# Side-chain changes in a minibinder for NADH:FAD oxidoreductase

The target is NADH:FAD oxidoreductase.

Target sequence: MSRLGASVHLLTSTGAAGRVGATVSSVCSVSDNPPTLLVCLNRTAKVNQIVKTNGVFSINTLIHDHTELSNVFAGQGELPMDERFAKGNWISLATGSPILNSARVSFDCQIKEVSEVGTHSVIFGEVVAARLGEVAPALIYLDRNYHSV

Starting minibinder sequence: MSEEIKKVVRRLLQFMKKGELSKAMFIEASDMMLSLSKEYSDIGIEVEEGPEAIEVTIYLKDLEGNKSRFVFRTSLN

In silico complex, binder last:
Amino acid sequence: MSRLGASVHLLTSTGAAGRVGATVSSVCSVSDNPPTLLVCLNRTAKVNQIVKTNGVFSINTLIHDHTELSNVFAGQGELPMDERFAKGNWISLATGSPILNSARVSFDCQIKEVSEVGTHSVIFGEVVAARLGEVAPALIYLDRNYHSV
Amino acid sequence: MSEEIKKVVRRLLQFMKKGELSKAMFIEASDMMLSLSKEYSDIGIEVEEGPEAIEVTIYLKDLEGNKSRFVFRTSLN
């Protein structure tokens, strides 16, 4: 499904089920106190079960320079996960989930609730750490193409 | 509308009741979730914040053109 005018993010996780990352746009901030966001992940995607098992994830908002990284983590080239992560520079904050050093903003989250909704899981994450990157035009996915604003 | 979708809508409504989620972000989150279900060709969401309650009305049109309407209300008192 193509989503008009959606910001592009990388979701990452680490833990008992291993290290994973995926390009997502189905992310919304839903509370400021405690800071909470939700993400929707397709139930058939490998990232879905891994994130649920790990219990933690990060959301890394992409900038205009990140189209290659976005495509790679969306599955372009079908690279092994280690090779996908090699395309970026990563640090850790609180959960251990990989934080993209060059992201516009990163949110490090603990899962608080999961609801299974049709073909997707709705995952609520409490933000336990955050990192602000340099101000740059955000990466937007619109009409099956990348744009920046 | 599935019971799981209704549960999420009610959870988001509770965030609005606490003043933690704006009307705009409630609409965005709800629209995103409903769109991903792939059951509806049209989705309308109206939020009315009154002095005693918040009332959300969701209008849906399924893929066959059938329309439905769901109302969610939470008291502010």

All structures and binding outcomes here are computed predictions about the interface, with no experimental measurement behind them.

## 1. Met32 to Glu

Each mutant is compared with its parent, the best design so far, which at first is the starting sequence. Binder Met32, on helix 2, lies against target Ser26 and Cys28. The modeled complex suggests that changing Met32 to Glu loosens binding to the target.

The mutant cannot be placed reliably on the target, so its contacts are unknown. A likely explanation is that a carboxylate pays heavily to shed its water in a site that suits the nonpolar chain of methionine. Met32 stays.

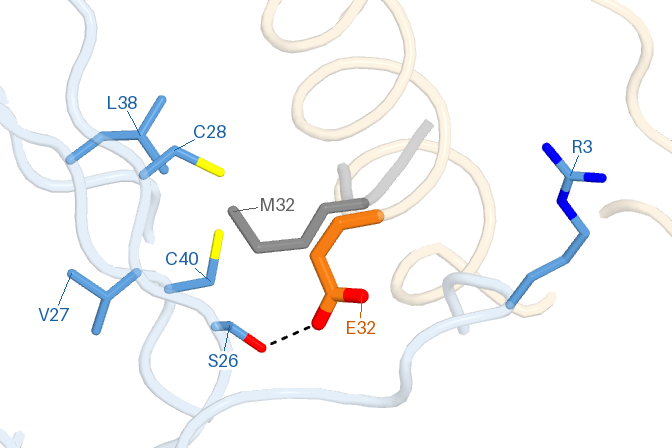
Binder Met32 to Glu near target Ser26, Val27, Cys28 and Cys40, with the old side chain in gray, the new one in orange and target residues in blue. Dashes in these pictures mark polar contacts in a single prediction; some don't hold up in repeat predictions, and the text doesn't count them.

## 2. Leu36 to Val

One turn farther along helix 2, binder Leu36 touches target Cys40 and His120. Mutating Leu36 to Val seems to enhance predicted affinity.

Valine keeps both partners, and its backbone now makes a hydrogen bond to His120, although binder Phe15 loses contact with target Phe124. The shorter side chain may let this end of the helix settle close enough for the main chain to take part. Val36 is carried forward.

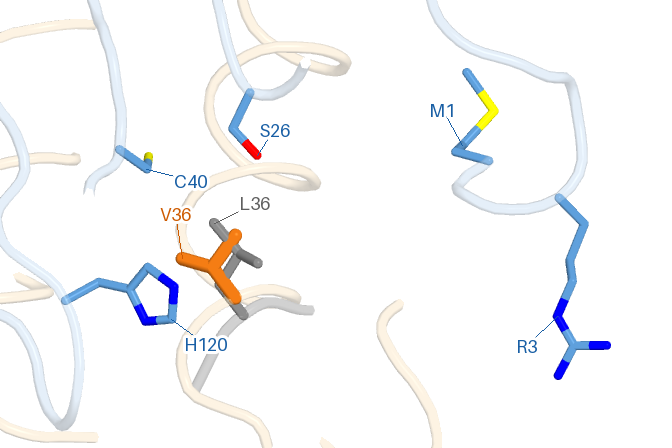
Binder Leu36 to Val, with target Ser26, Cys40 and His120.

## 3. Glu20 to Ser

Binder Glu20, in the loop between the helices, hydrogen-bonds to target Ser31 and rests against Ser31 and Asn33. In the Glu20 to Ser mutant, predicted binding is far stronger than in the parent.

Serine preserves those contacts and shows a backbone-to-backbone hydrogen bond with target Asp32, while binder Leu12 and Phe15 regain contact with target Phe124. The starting design makes that backbone bond with glutamate, so it is not special to serine. More plausibly, the gain comes from removing a negative charge beside Asp32 while keeping the bond to Ser31. Ser20 joins the parent.

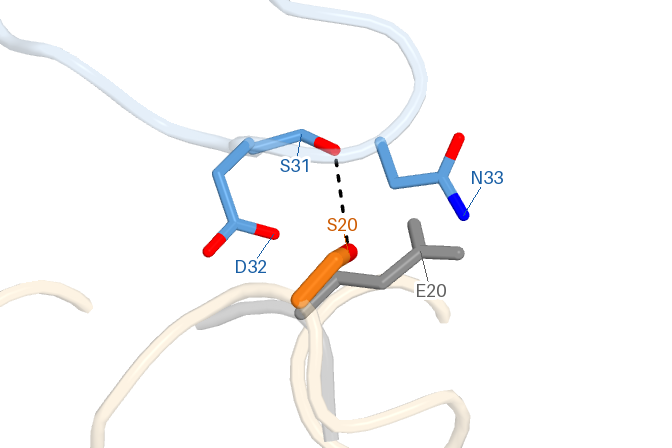
Binder Glu20 to Ser, with target Ser31, Asp32 and Asn33.

## 4. Leu12 to Val

Binder Leu12, on helix 1, covers a hydrophobic patch formed by target Val30 and Phe124. As a result of changing Leu12 to Val, computed affinity decreases.

Valine still reaches both residues, but its neighbors rearrange. Binder Arg11 and Phe15 lose Phe124, and binder Val8 shifts from target Val122 to Phe124. New packing of binder Arg11 on target Glu113 and binder Met33 on target Leu38 apparently does not compensate. The shorter, beta-branched side chain probably alters how the helix sits on the sheet. Leu12 is retained.

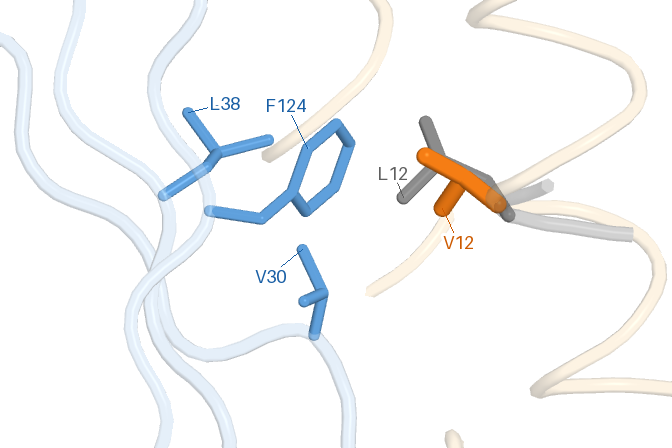
Binder Leu12 to Val, with target Val30, Leu38 and Phe124.

## 5. Leu12 to Phe

The same binder leucine, in contact with target Val30 and Phe124, now becomes a larger, aromatic residue. Introducing Leu12 to Phe is predicted to lower binding sharply.

The ring touches both original partners and extends to target Leu38. However, binder Arg11 and Phe15 again lose Phe124, and binder Val8 loses target Val122. The extra bulk may prop its neighbors away from the surface. Since a smaller and a larger hydrophobic residue both fall short, shape appears to matter here, and Leu12 stays.

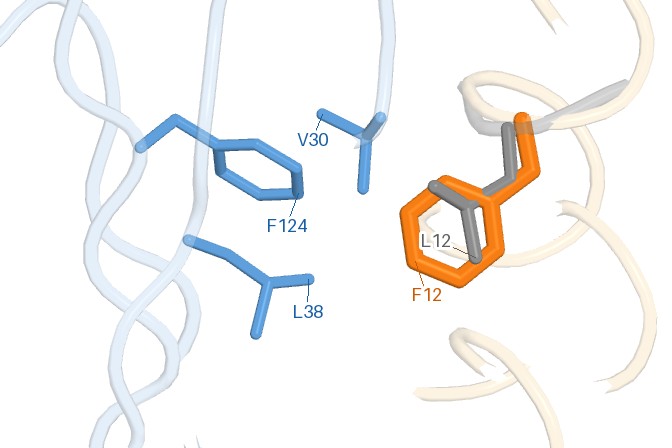
Binder Leu12 to Phe, with target Val30, Leu38 and Phe124.

## 6. Met33 to Ile

In the parent, binder Met33 on helix 2 leans on target Val117. The Met33 to Ile mutant is expected to keep about the same affinity.

Isoleucine meets target Leu38 and Val122 instead, and binder Val8 moves from Val122 to target Phe124. One set of hydrophobic contacts seems to be exchanged for another of similar value. With no clear gain, the parent keeps Met33.

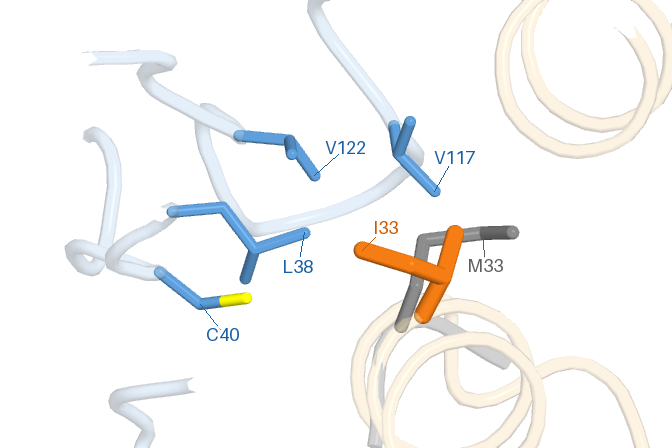
Binder Met33 to Ile, with target Leu38, Cys40, Val117 and Val122.

## 7. Ser20 to Gln

Binder Ser20 hydrogen-bonds to target Ser31, touches Ser31 and Asn33, and pairs its backbone with that of Asp32. The modeled complex suggests that Ser20 to Gln loosens binding relative to the parent.

Glutamine retains the packing and the backbone pairing, but trades the Ser31 hydrogen bond for one to the backbone of Asn33. The replacement may be worth less because a long, flexible side chain has to be held still to make it. Ser20 remains.

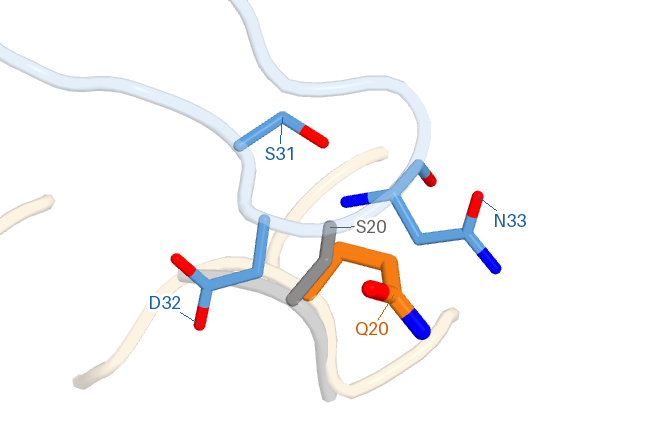
Binder Ser20 to Gln, with target Ser31, Asp32 and Asn33.

## 8. Lys38 to Gly

Binder Lys38, in the loop after helix 2, only grazes target Thr119. In the prediction, changing Lys38 to Gly seems to enhance affinity.

Glycine has equally little contact with Thr119, but binder Met33 now reaches target Val122. The contacts of position 38 itself do not explain the gain. Glycine allows backbone angles that other residues resist, so it may ease the exit from the helix and help nearby side chains settle. Gly38 is carried forward alongside Ser20 and Val36.

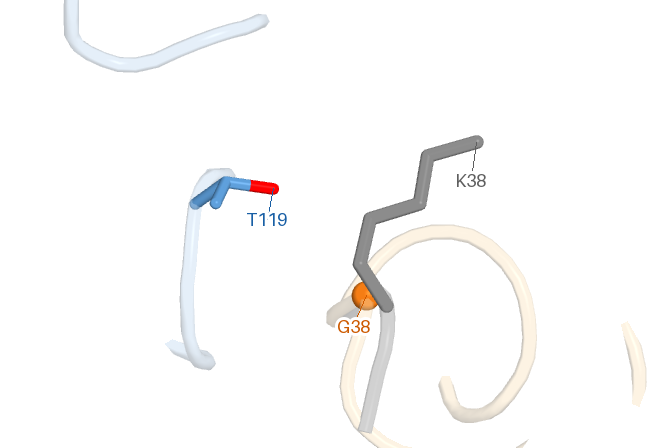
Binder Lys38 to Gly, with target Thr119.

## 9. Lys7 to His

Binder Lys7, on helix 1, makes only glancing contact with target Glu113 and Ser115. In the Lys7 to His mutant, modeled binding is about as strong as in the parent.

Histidine lies against Glu113 and forms a hydrogen bond with it. At the edge of an interface, such a bond often just replaces one to water, which may be why it brings no clear benefit. Lys7 is kept.

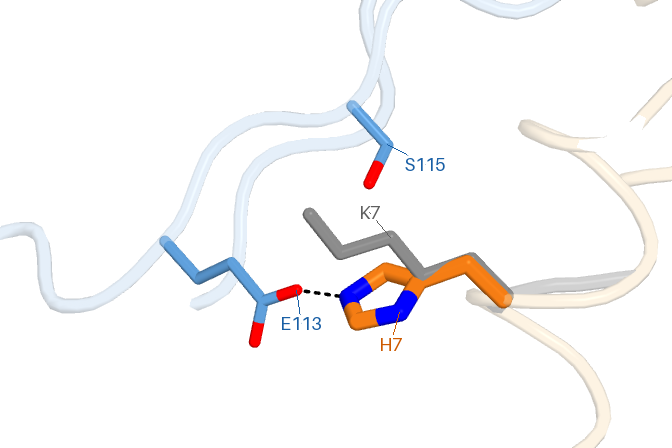
Binder Lys7 to His, with target Glu113 and Ser115.

## 10. Ser20 to His

Binder Ser20 still sits against target Ser31 and Asn33, with hydrogen bonds to Ser31 and the Asp32 backbone. After the change of Ser20 to His, predicted affinity roughly holds.

Histidine gives up Ser31, keeps the backbone pairing and the Asn33 contact, and adds a hydrogen bond to Asp32. That bond to an acidic partner plausibly offsets the loss. Small size is therefore not a strict requirement at this position. The parent continues with Ser20.

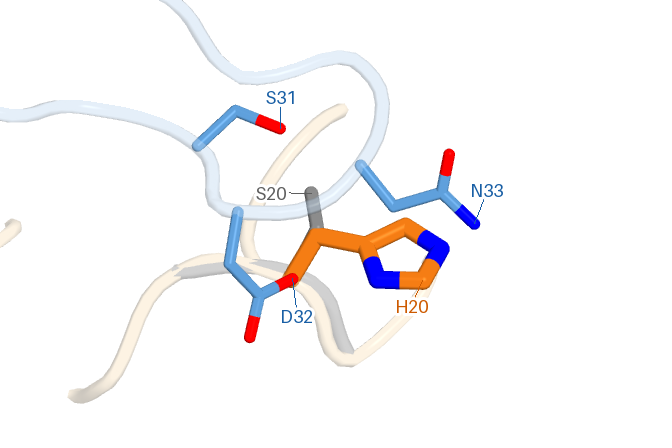
Binder Ser20 to His, with target Ser31, Asp32 and Asn33.

## 11. Ser20 to Leu

Here a hydrocarbon side chain replaces binder Ser20, whose hydroxyl bonds to target Ser31 next to Asp32 and Asn33. Introducing Ser20 to Leu is expected to lower binding greatly.

The backbone bond to Asp32 and the contact with Asn33 survive, but Ser31 is released, and binder Phe15 loses target Phe124. Unlike histidine, leucine offers no substitute hydrogen bond. It probably shields polar target groups from water while giving them nothing in return. Ser20 stays.

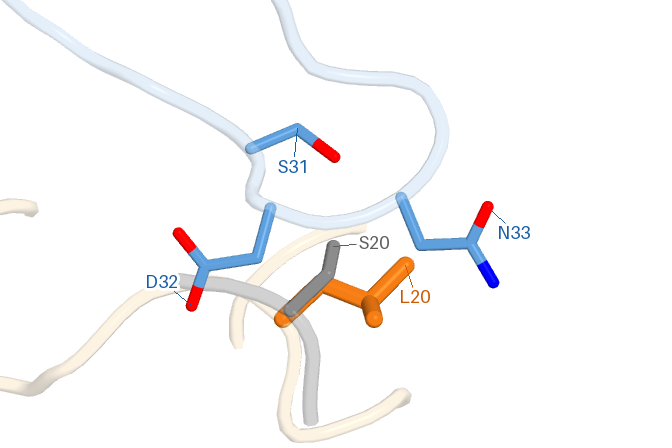
Binder Ser20 to Leu, with target Ser31, Asp32 and Asn33.

## 12. Leu21 to Met

The next residue in the binder loop, Leu21, rests on target Val30. The Leu21 to Met mutant is predicted to keep roughly the affinity of the parent.

Methionine covers Val30 too. On helix 2, binder Met25 gains contact with Val30, while binder Ala29 loses target Cys28. A flexible hydrophobic chain of similar volume seems able to do the same job, with the nearby shifts balancing out. Leu21 is retained.

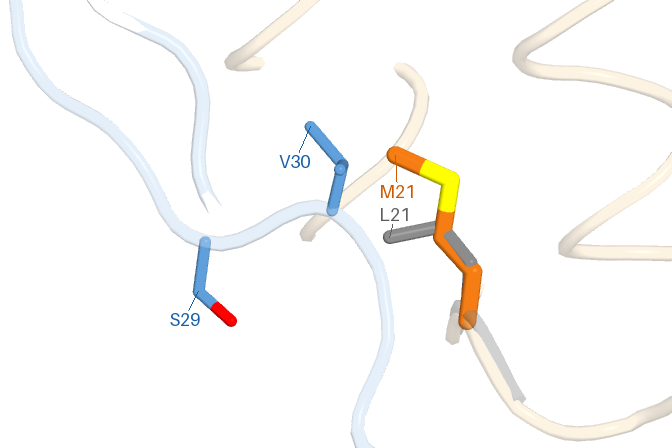
Binder Leu21 to Met, with target Ser29 and Val30.

## 13. Ser41 to Asp

Binder Ser41 lies on strand 1 and has no persistent contact with the target. The modeled complex suggests that Ser41 to Asp does not appreciably change binding.

Aspartate finds no lasting partner either, so the added charge is presumably too far from the interface to matter. The mutation is not carried forward.

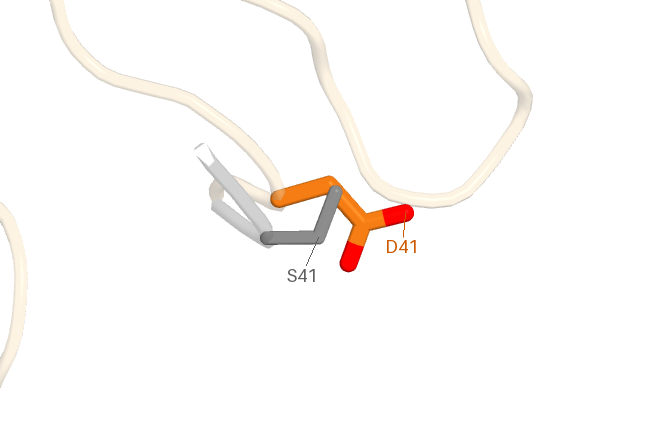
Binder Ser41 to Asp, with no target residue close enough to be drawn.

## 14. Ser20 to Glu

This mutation returns the starting residue to a parent that now carries Gly38, replacing the binder serine that engages target Ser31, Asp32 and Asn33. Ser20 to Glu seems to diminish predicted affinity by a wide margin.

Glutamate makes the same contacts as serine, including the hydrogen bonds to Ser31 and the Asp32 backbone, so contacts alone do not explain the loss. Repulsion from Asp32 and the cost of partly burying a charge are reasonable inferences, and both agree with mutant 3. Ser20 remains.

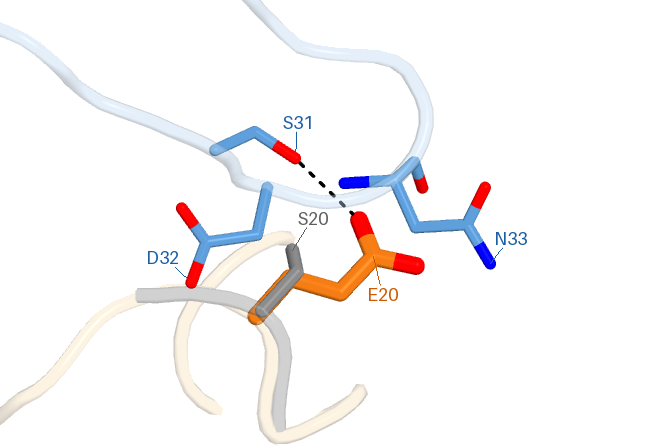
Binder Ser20 to Glu, with target Ser31, Asp32 and Asn33.

## 15. Met32 to Ser

In the current parent, binder Met32 nestles among target Ser26, Val27, Cys28 and Cys40. In the Met32 to Ser mutant, computed binding is far weaker.

As with glutamate at this position, no dependable bound arrangement emerges. Serine is neutral, so charge cannot account for both results. What the two mutants share is the loss of a long nonpolar side chain, which probably anchors helix 2 on the target. Met32 is kept.

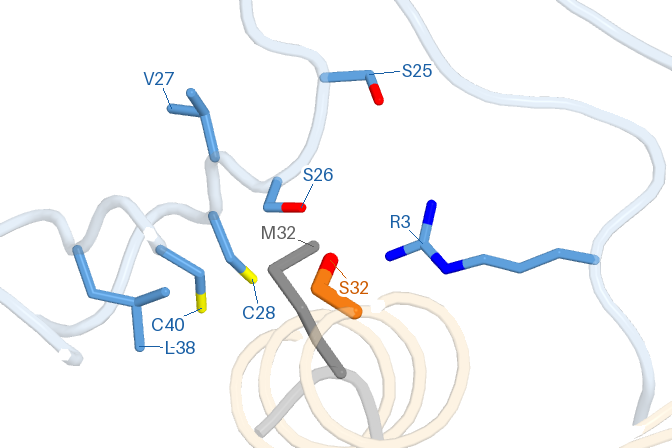
Binder Met32 to Ser, with target Ser26, Val27, Cys28 and Cys40.

## 16. Leu12 to Pro

Binder Leu12 reaches target Val30 and Phe124 from within helix 1. As a result of mutating Leu12 to Pro, predicted affinity decreases steeply.

The position of this mutant on the target is too uncertain to assign contacts. Proline lacks the amide hydrogen needed for helical hydrogen bonding, so it likely distorts the helix as well as removing the packing of leucine. Leu12 stays.

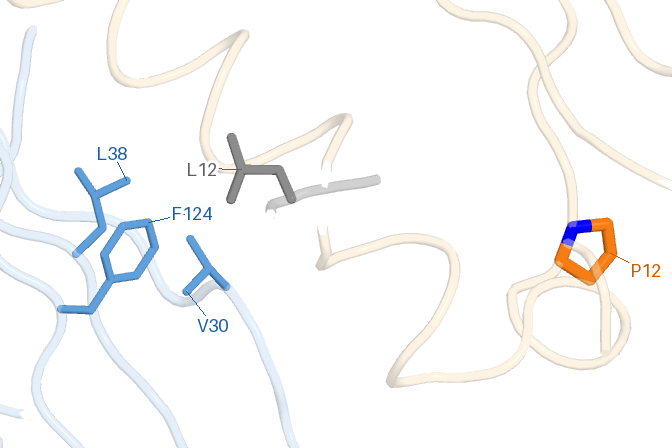
Binder Leu12 to Pro, with the mutant laid onto the parent's pose beside target Val30, Leu38 and Phe124.

## 17. Leu21 to Ile

Binder Leu21, which touches target Val30, is exchanged for its isomer. Introducing Leu21 to Ile is predicted to lower binding.

Isoleucine still meets Val30, but the adjacent binder Ser20 loses its hydrogen bond to target Ser31 and its packing against target Asn33, bonding to the Asn33 backbone instead. Because methionine is tolerated here, the likely problem is branching at the beta carbon, which may reshape the loop. The parent keeps Leu21.

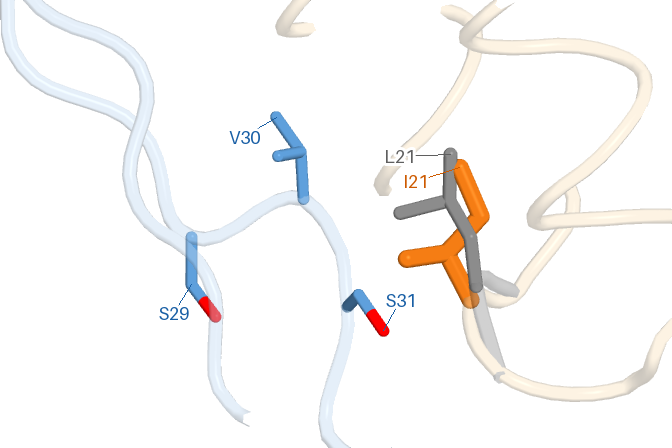
Binder Leu21 to Ile, with target Ser29, Val30 and Ser31.

## 18. Gly44 to Glu

Binder Gly44, on strand 1, does not consistently touch the target. The Gly44 to Glu mutant is expected to have much the same affinity as the parent.

Glutamate also stays out of the interface. As at position 41, the strand seems to accept a negative charge with little consequence for the complex. Gly44 is retained.

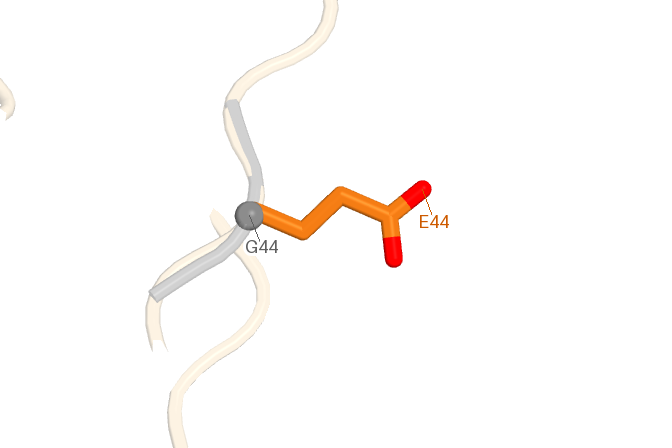
Binder Gly44 to Glu, with no target residue near enough to be drawn.

## The final design and what the target favors

The best design overall combines Glu20 to Ser, Leu36 to Val and Lys38 to Gly. It is predicted to bind far better than the starting design, and its interface is modeled with confidence.

Final sequence: MSEEIKKVVRRLLQFMKKGSLSKAMFIEASDMMLSVSGEYSDIGIEVEEGPEAIEVTIYLKDLEGNKSRFVFRTSLN

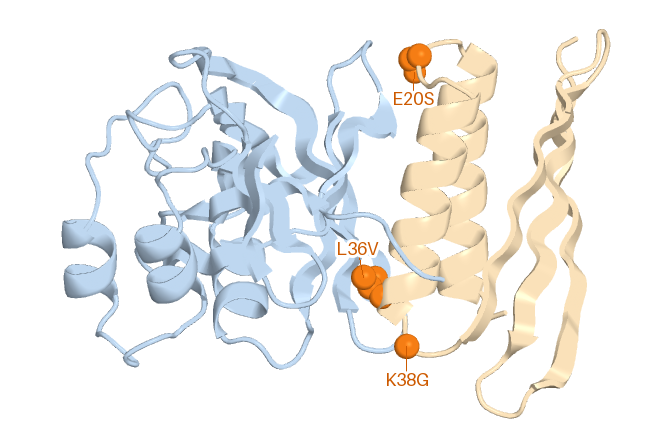
The whole final complex, with the target in pale blue, the binder in pale orange and the side chains that differ from the start as orange spheres.

The predictions favor a binder that lays well-fitted hydrophobic side chains across the target's strands. On helix 2, they favor the long nonpolar chain of Met32 against target Ser26, Val27, Cys28 and Cys40, and disfavor serine or glutamate there. Binder position 33 accepts methionine or isoleucine. At position 36, compact valine is preferred to leucine, and in the final model its backbone bonds to target Thr119 and His120. Glycine is preferred to lysine at binder position 38.

On helix 1, the predictions favor Leu12 over target Val30 and Phe124, with valine worse and phenylalanine and proline much worse. Binder Phe15 shares that patch, and binder Arg11 forms a salt bridge with target Glu113, though neither is varied here.

In the loop between the helices, the favored residue at position 20 is serine or histidine, which can hydrogen-bond to target Ser31 or Asp32 without bringing a negative charge. Glutamine suits it less well, and leucine and glutamate are strongly disfavored. Binder position 21 takes leucine or methionine against target Val30, whereas the predictions argue against beta-branched isoleucine. The substitutions at binder positions 7, 41 and 44 make little predicted difference, so the priorities are the hydrophobic fit at positions 12 and 32, a compact end to helix 2, and a polar, non-acidic residue at position 20.